# Shaping a nanobody for an SH3 domain-binding glutamic acid-rich-like protein

A site that mixes oily side chains with charged and polar groups poses a chemical problem: a binder must cover the former while compensating the latter for any water it displaces. Here such a site spans helix, strand and loop on the SH3 domain-binding glutamic acid-rich-like protein from Flustrina. Every structure and outcome below is computed, and none comes from measurement.

Target sequence, possibly one domain of the protein: MGIRIFITSVSANSAVKKCQQLIVDVLTAKSIPFELVDISAPENEELKMFMREKAKPKEGQVNPMPPQIFSDDEYLGDYQAFDEAVEDNCLDVFLQLASATKTSEATVTLGVSF

Starting nanobody: QVQLVESGGGSVQAGGSLRLSCAASGNTLYVIIMGWFRQGPGKEREGVASILRNGGSTYYTDSVKGRFTISQDNAKNTIYLQMNSLKPEDTAMYFCAGGRLFFNGILDPSNYDYWGRGTQVTVSS

Modelled complex:
Amino acid sequence: MGIRIFITSVSANSAVKKCQQLIVDVLTAKSIPFELVDISAPENEELKMFMREKAKPKEGQVNPMPPQIFSDDEYLGDYQAFDEAVEDNCLDVFLQLASATKTSEATVTLGVSF
Amino acid sequence: QVQLVESGGGSVQAGGSLRLSCAASGNTLYVIIMGWFRQGPGKEREGVASILRNGGSTYYTDSVKGRFTISQDNAKNTIYLQMNSLKPEDTAMYFCAGGRLFFNGILDPSNYDYWGRGTQVTVSS
């Protein structure tokens, strides 16, 4: 299954644009596969409503704002959670690509401790 | 690097159709978005349509909405532009482009890193 990043292409908010850009750049640089779901696209209205139902808005906000990070249908977090996972060197666990105690990266990447 | 090669241009009467193809080759790791741009004589290059390679969302400039359709075949690293109901104002050199996604301008040519040489589309009235 896969990592889905809910984004918007029509925000005037420069902070939203920058956060979306940083997530895309980091995932691309790490060769982590992902899909982008643009909630501003008319064909994604159901997915937009799904994101709003599952993601948690920040304090003081009615609706959660992009970017929002999912593994298939499971909500993983917003940009702050993503950034903290990068800073803590646990992005693979945050994205559910590796187990916290035993890791399949020993099979795939070998020597990946860290 | 990435090379982009367009094909499918030509001449057609108003109301006609053409289908453009653009094949990408090389290291496409950082090519997150691809698109079509056009430039008429003495005009600036403008975005026509773009597509996210991961997820498939599509974007169109207003003047082509409902007439043009961008699509992709990721197994062939190729995007297409189906152009229907062509008008004389669609006459231009059409360029394929690819790059990293920049949310400050998905149809802004300055945000694309790789470019093809272009294919001419001419629509007669």
């Amino acid at each position: 299954m896969g990592i889905r990043i809910f984004i918007t292409s029509v925000s005037a908010n420069s902070a939203v644009k920058k956060c979306q850009q940083l997530i895309v750049d980091v995932l691309t640089a790490k060769s982590i596969p992902f899909e982008l779901v643009d909630i501003s696209a008319p064909e994604n209205e159901e997915l937009k409503m799904f994101m709003r139902e599952k993601a948690k808005p920040k304090e003081g906000q009615v609706n959660p704002m992009p970017p929002q990070i999912f593994s298939d249908d499971e909500y993983l977090g917003d940009y702050q959670a993503f950034d903290e996972a990068v800073e803590d060197n646990c992005l693979d666990v945050f994205l559910q690509l590796a187990s916290a105690t035993k890791t399949s990266e020993a099979t795939v990447t070998l020597g990946v401790s860290f | 690097q990435v090379q982009l090669v367009e094909s499918g241009g030509g001449s057609v009467q108003a109301g006609g159709s053409l289908r453009l193809s653009c094949a990408a080759s090389g290291n496409t790791l950082y090519v997150i978005i691809m698109g079509w741009f056009r430039q008429g004589p003495g005009k600036e290059r403008e975005g026509v349509a773009s597509i996210l390679r991961n997820g498939g969302s599509t974007y169109y400039t207003d003047s082509v909405k409902g007439r043009f359709t961008i699509s992709q075949d990721n197994a062939k690293n190729t995007i297409y532009l189906q152009m229907n109901s062509l008008k004389p104002e669609d006459t231009a050199m059409y360029f394929c482009a690819g790059g990293r996604l920049f949310f400050n301008g998905i149809l802004d040519p300055s945000n694309y890193d790789y470019w093809g040489r272009g294919t001419q589309v001419t629509v007669s009235s």

Numbering runs sequentially along each chain, not by an antibody scheme. Replacements are always in the nanobody, and each design is made from and compared with the template, the best design so far.

All three binding loops meet the target at the start. CDR1 rests on target Thr28, CDR2 lies along the strand carrying target Leu36 and Asp38, and CDR3 reaches target Ile7, Ser9 and the helix around Gln21.

## Design 1

What does p.Tyr59Pro do in CDR2? Predicted binding is much weaker. Binder Tyr59 lies against target Asp38 and hydrogen-bonds to it, whereas the proline variant has no reliably modelled binding position. Proline cannot donate that bond and also restricts the backbone, so either effect could be responsible. The template stays.

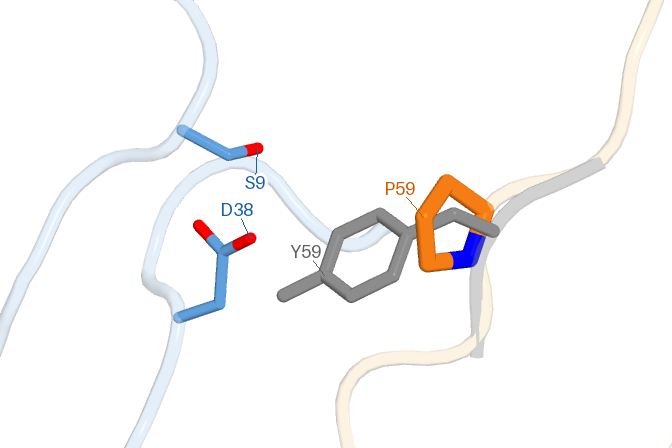
Close-up of p.Tyr59Pro, overlaid on the template's pose, with the old side chain gray, the new one orange, and target Ser9 and Asp38 blue. Dashes in these pictures mark polar contacts in a single prediction; the text follows the consensus of the predictions, so the two can differ.

## Design 2

How does p.Ile106Met fare in CDR3? Predicted affinity increases, and this becomes the template. Both side chains rest against target Ser9, so the contacts do not explain the gain. Flexible, unbranched methionine may simply settle more easily against this loop.

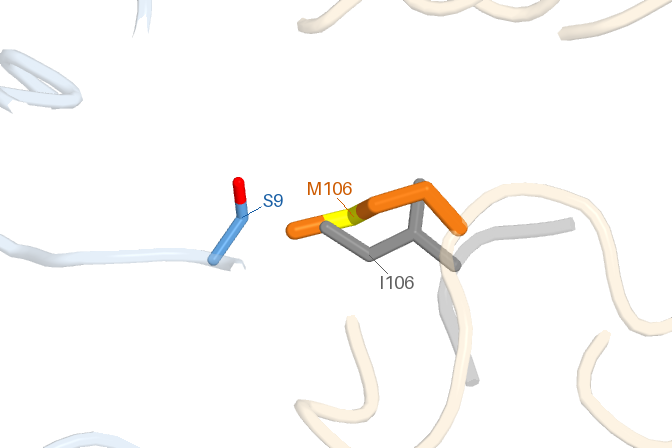
The p.Ile106Met replacement beside target Ser9.

## Design 3

What follows from p.Phe102Leu in CDR3? The calculation favors it, and it is carried forward. Leucine, like phenylalanine, only grazes target Gln21. Elsewhere, binder Asn54 gains packing against target Phe34 and Leu36, while binder Leu101 loses a backbone hydrogen bond to target Gln21 and binder Phe103 leaves target Val24. The smaller side chain may let the nanobody sit better along the strand.

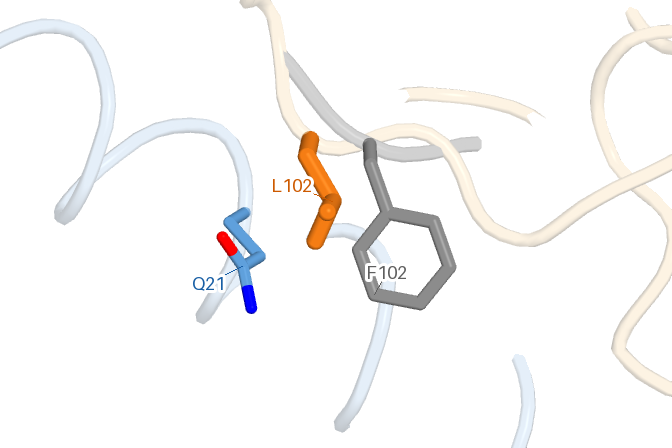
The p.Phe102Leu replacement near target Gln21.

## Design 4

How does CDR2 respond to p.Leu52Val + p.Gly55Asp + p.Tyr59Phe? Predicted affinity decreases sharply, and the set is dropped. No dependable complex emerges. Valine shortens a side chain that touches target Leu36, aspartate brings negative charge near target Glu35, and phenylalanine lacks the hydroxyl for bonding to target Asp38. Any of these could contribute.

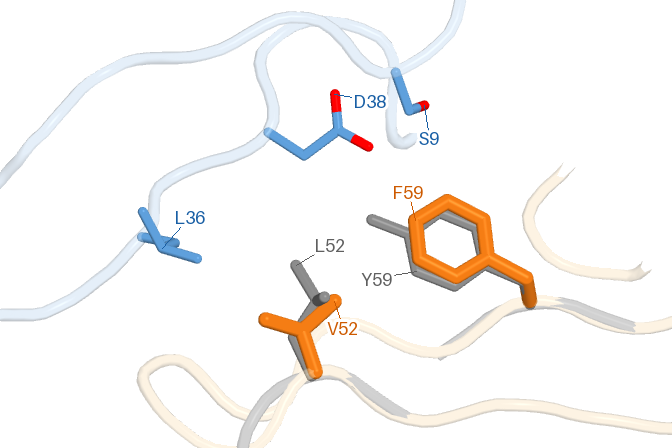
The p.Leu52Val + p.Tyr59Phe replacements, overlaid on the template's pose, with target Ser9, Leu36 and Asp38.

## Design 5

What comes of p.Asn54Ser + p.Phe103Thr + p.Met106Pro? This combination is strongly disfavored by the calculation and is not kept. In CDR2, Ser54 retains a hydrogen bond to the backbone of target Phe34 but loses asparagine's packing and the backbone bond with target Leu36. In CDR3, Thr103 makes a backbone hydrogen bond to target Lys17, where phenylalanine covered target Ile7, Lys17, Gln20 and Gln21. Binder Pro106 merely brushes target Ser9 and Val10. The lost packing probably outweighs a new backbone bond between binder Thr58 and target Glu43.

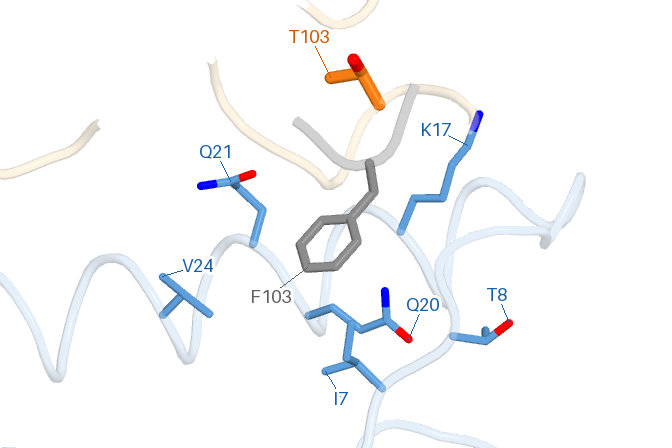
The p.Phe103Thr replacement among target Ile7, Lys17, Gln20 and Gln21.

## Design 6

Does p.Gly55Lys help or hurt? It is expected to hurt badly, so glycine stays. This CDR2 position skims target Glu35 and Leu36, and with lysine the nanobody cannot be placed with confidence. Although a positive charge might suit the glutamate, the loop may depend on glycine's small size or unusual backbone angles.

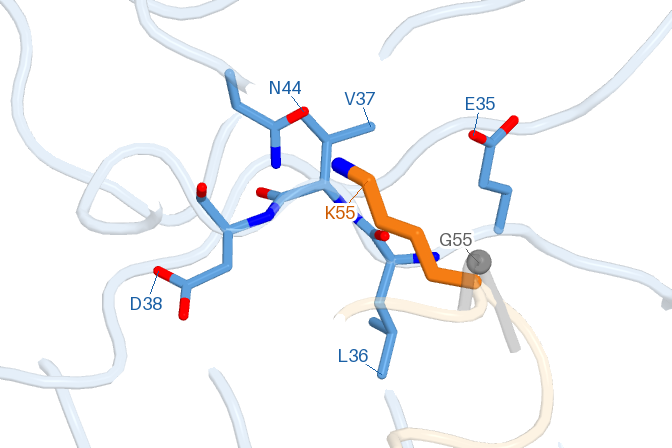
The p.Gly55Lys replacement, overlaid on the template's pose, near target Glu35, Leu36 and Asp38.

## Design 7

What is the effect of p.Tyr59Ser? Predicted binding is far weaker, leaving the template unchanged. Serine makes no lasting contact, the bond and packing with target Asp38 disappear, and the nanobody shifts. A hydroxyl apparently achieves little here without the ring's reach and surface.

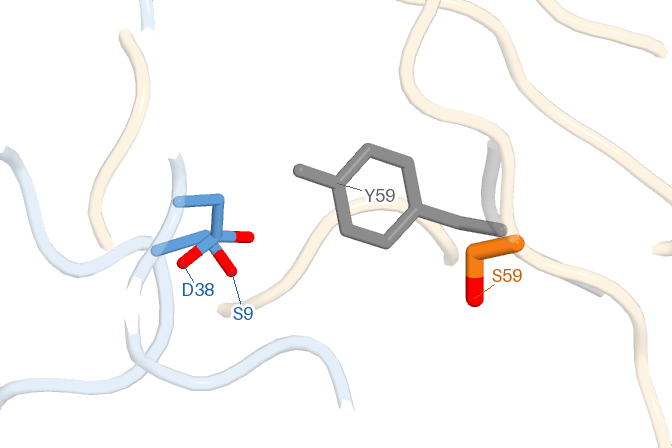
The p.Tyr59Ser replacement with target Ser9 and Asp38.

## Design 8

What happens when p.Phe103His exchanges one ring for another? Predicted affinity decreases greatly, and histidine is not adopted. Phenylalanine lies across target Ile7, Lys17, Gln20 and Gln21, but the variant yields no trustworthy arrangement. Histidine, more polar and mostly neutral, may surrender that packing without supplying a compensating interaction.

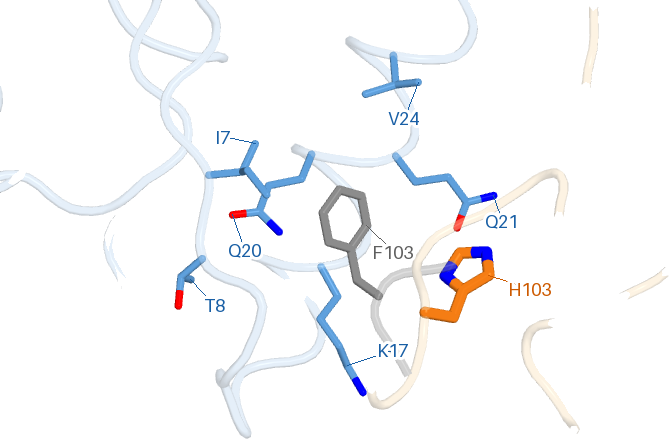
The p.Phe103His replacement, overlaid on the template's pose, with target Ile7, Lys17, Gln20 and Gln21.

## Design 9

How does p.Asn54Gln + p.Arg100Asn + p.Asn104Arg compare with the template? The calculation heavily disfavors it, and the template stands. Binder Gln54 keeps packing on target Phe34 and the backbone bond with target Leu36, but loses the hydrogen bond to the former and packing on the latter. In CDR3, position 100 still only skirts target Gln21 and Asp25, and position 104 loses a faint touch on target Lys17. These modest changes do not readily explain so large a decline.

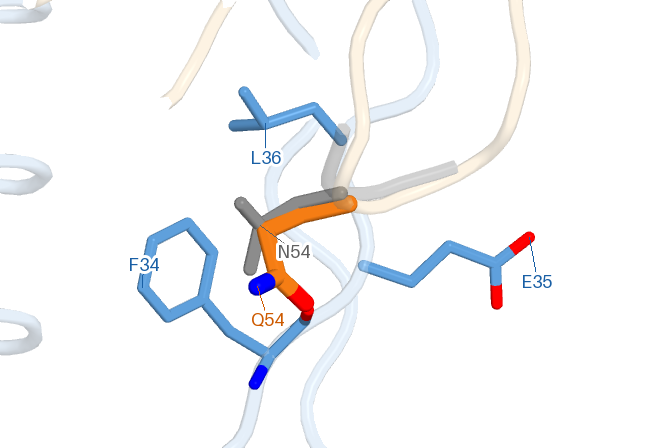
The p.Asn54Gln replacement alongside target Phe34, Glu35 and Leu36.

## Design 10

Where does p.Asn54Ser + p.Phe103Tyr + p.Met106Arg lead? To much weaker predicted binding, so none is retained. Without a credible model of this complex, the causes remain guesses. Serine offers less surface to target Phe34 and Leu36, tyrosine adds a hydroxyl to the ring lying against the target helix, and arginine puts a charge where methionine meets target Ser9.

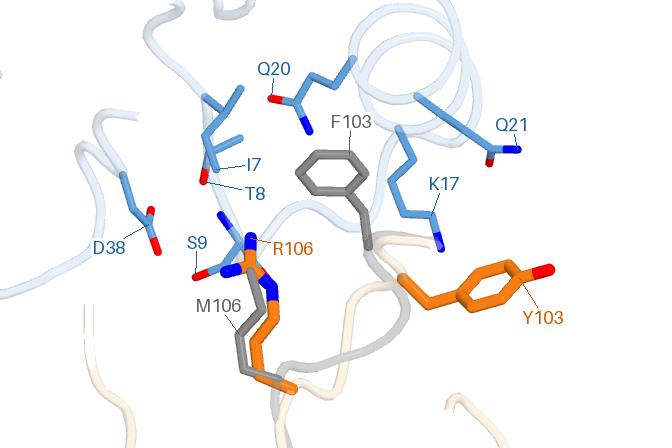
The p.Phe103Tyr + p.Met106Arg replacements, overlaid on the template's pose, with target Ile7, Ser9, Lys17 and Gln21.

## Design 11

What results from p.Tyr30Ser + p.Leu102Phe + p.Asn111Lys? Together they are expected to hurt severely and are discarded. In CDR1, serine gives up tyrosine's contact with target Thr28 and Ala29. Binder position 102 still hardly reaches target Gln21, and position 111 has no stable contact either way.

Binder Asn54 loses its strand packing and binder Phe103 leaves target Lys17 for Val24, while binder Leu101 and Phe103 gain backbone bonds to target Gln21. This partly reverses design 3, though the lost CDR1 ring may also matter.

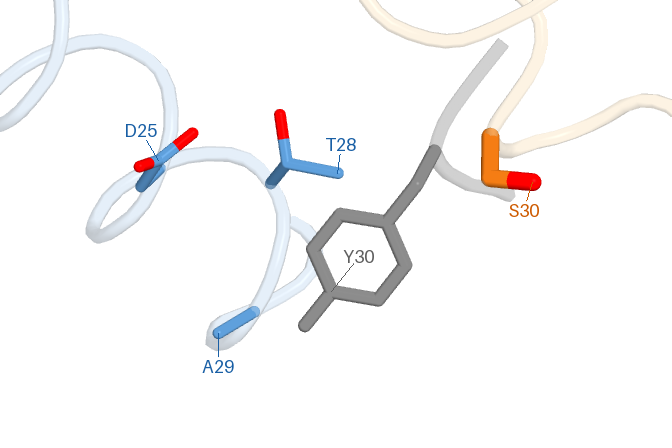
The p.Tyr30Ser replacement facing target Asp25, Thr28 and Ala29.

## Design 12

How does p.Leu29Ile + p.Tyr30Trp + p.Phe103Asp fare? Predicted binding is stronger, and all three enter the template. In CDR1, Ile29 keeps the contact with target Thr28, and Trp30 offers a broader ring to target Thr28 and Ala29. Binder Asp103 trades phenylalanine's packing for a salt bridge with target Lys17.

Nearby, binder Leu101 now rests on target Gln21, binder Leu102 reaches target Leu36, and binder Asn104 hydrogen-bonds to the backbone of target Ser11. CDR3 seems to resettle, with its leucines supplying packing, but no single replacement can take the credit.

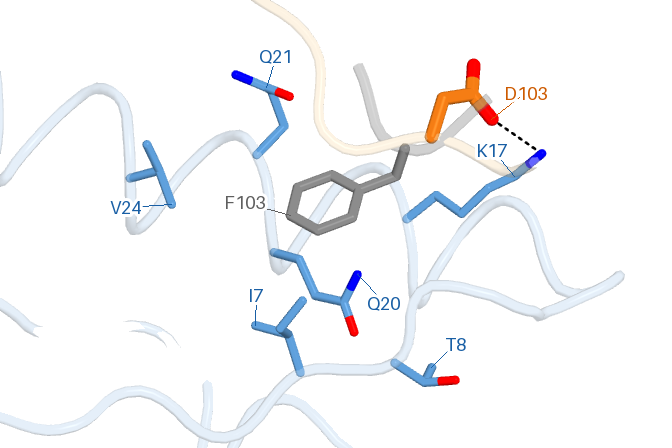
The p.Phe103Asp replacement among target Ile7, Lys17, Gln20 and Gln21.

## Design 13

What does p.Asn54Tyr change? Predicted affinity is about the same, and the template keeps asparagine. Tyrosine preserves packing on target Phe34 and the backbone bond with target Leu36, while losing the hydrogen bond to the former and packing on the latter. Its larger surface may offset those losses.

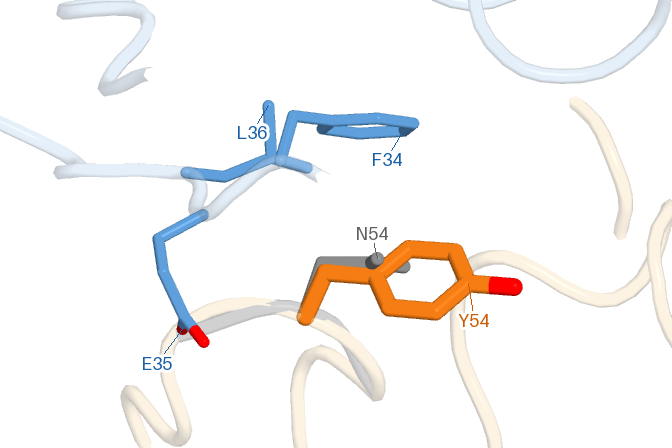
The p.Asn54Tyr replacement alongside target Phe34, Glu35 and Leu36.

## Design 14

Which way does p.Tyr59Gln move the prediction? Predicted affinity decreases, so tyrosine remains. Glutamine abandons target Asp38 and only brushes target Ser40, Ala41 and Pro42. Binder Thr58, Arg100 and Gly105 gain polar contacts with target Glu43, Asp25 and Ser9, respectively. However, the salt bridge to target Lys17 and the leucine packing gained in design 12 disappear, suggesting that tyrosine helps position the wider interface.

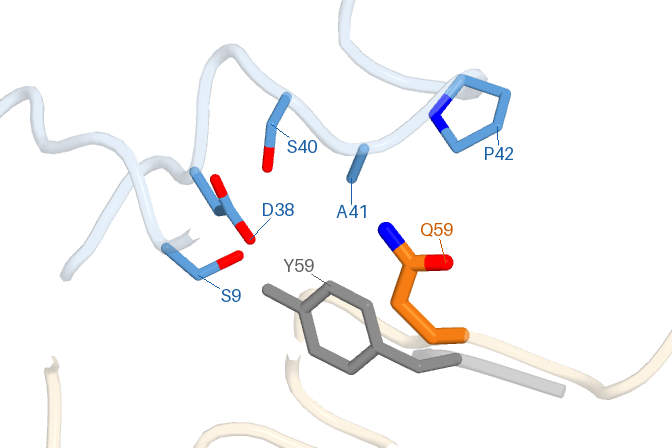
The p.Tyr59Gln replacement with target Asp38, Ser40, Ala41 and Pro42.

## Design 15

How does the calculation treat p.Gly55His? It strongly disfavors the replacement, which is set aside. Glycine's light touch on target Glu35 and Leu36 gives way to an uncertain binding position. As with lysine, crowding or backbone strain is a plausible cause.

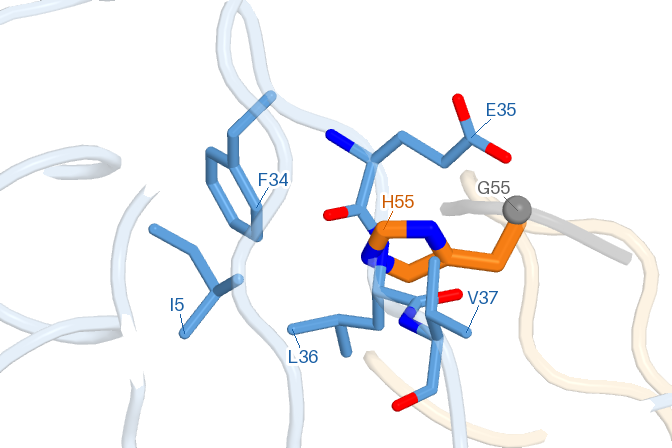
The p.Gly55His replacement, overlaid on the template's pose, near target Phe34, Glu35 and Leu36.

## Design 16

What about p.Ile32Thr + p.Gly55Ile + p.Asp103Arg? Predicted binding is far weaker, and the template holds. No convincing complex is found. Threonine adds polarity where CDR1 touches target Val24, isoleucine adds bulk near target Glu35, and arginine reverses the charge paired with target Lys17. Their effects cannot be separated.

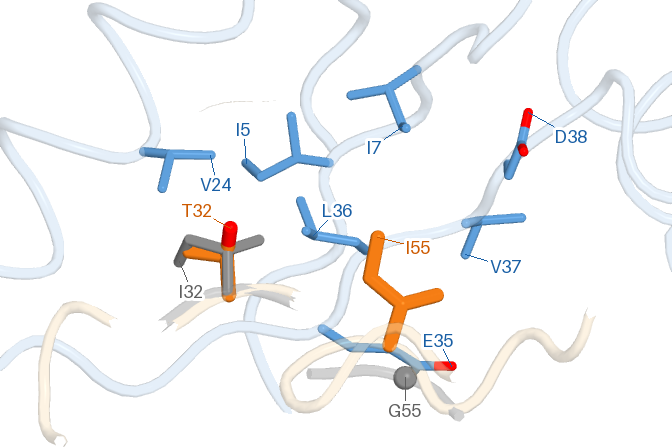
The p.Ile32Thr + p.Gly55Ile replacements, overlaid on the template's pose, with target Val24, Glu35 and Leu36.

## Design 17

What does p.Arg100Tyr do in CDR3? Predicted affinity decreases steeply, and arginine is retained. Binder Arg100 makes a backbone hydrogen bond to target Gln21, while the variant has no reliable placement. That bond alone does not explain the loss; arginine may support the loop's shape or complement nearby target Asp25.

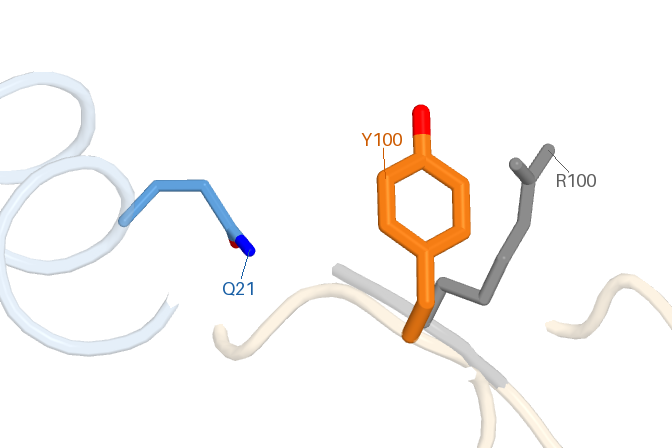
The p.Arg100Tyr replacement, overlaid on the template's pose, beside target Gln21.

## What this target wants

Design 12 is the best overall, with far stronger predicted binding than the start and a confidently modelled interface. It carries p.Leu29Ile + p.Tyr30Trp + p.Phe102Leu + p.Phe103Asp + p.Ile106Met.

Final nanobody: QVQLVESGGGSVQAGGSLRLSCAASGNTIWVIIMGWFRQGPGKEREGVASILRNGGSTYYTDSVKGRFTISQDNAKNTIYLQMNSLKPEDTAMYFCAGGRLLDNGMLDPSNYDYWGRGTQVTVSS

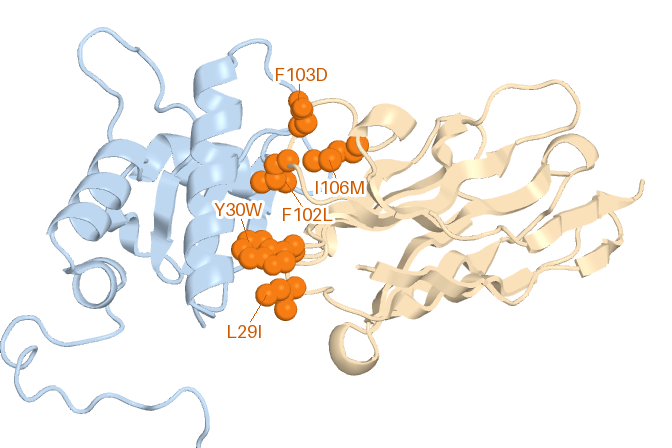
The whole final complex, with the target pale blue, the nanobody pale orange, and side chains that differ from the start as orange spheres.

In CDR1, the predictions favor hydrophobic cover for the target helix: binder Ile29 on target Thr28, a large ring at binder position 30 over target Thr28 and Ala29, and binder Ile32 on target Val24. These preferences come only from combined replacements.

In CDR2, they favor binder Tyr59 against target Asp38, glycine at binder position 55, and binder Leu52 on target Leu36. Binder position 54 pairs with that leucine's backbone and accepts asparagine or tyrosine.

In CDR3, they favor binder Leu102, which ends up against target Ile7, Gln20, Val24 and Leu36, along with binder Met106 on target Ser9 and binder Arg100 by target Gln21. Binder Asp103 suits target Lys17, at least alongside the CDR1 replacements.

The predictions argue against bulk at binder position 55, removing the ring at 59, tyrosine at 100 and histidine at 103. Even a residue with little direct contact, such as binder Gly55, can be costly to replace.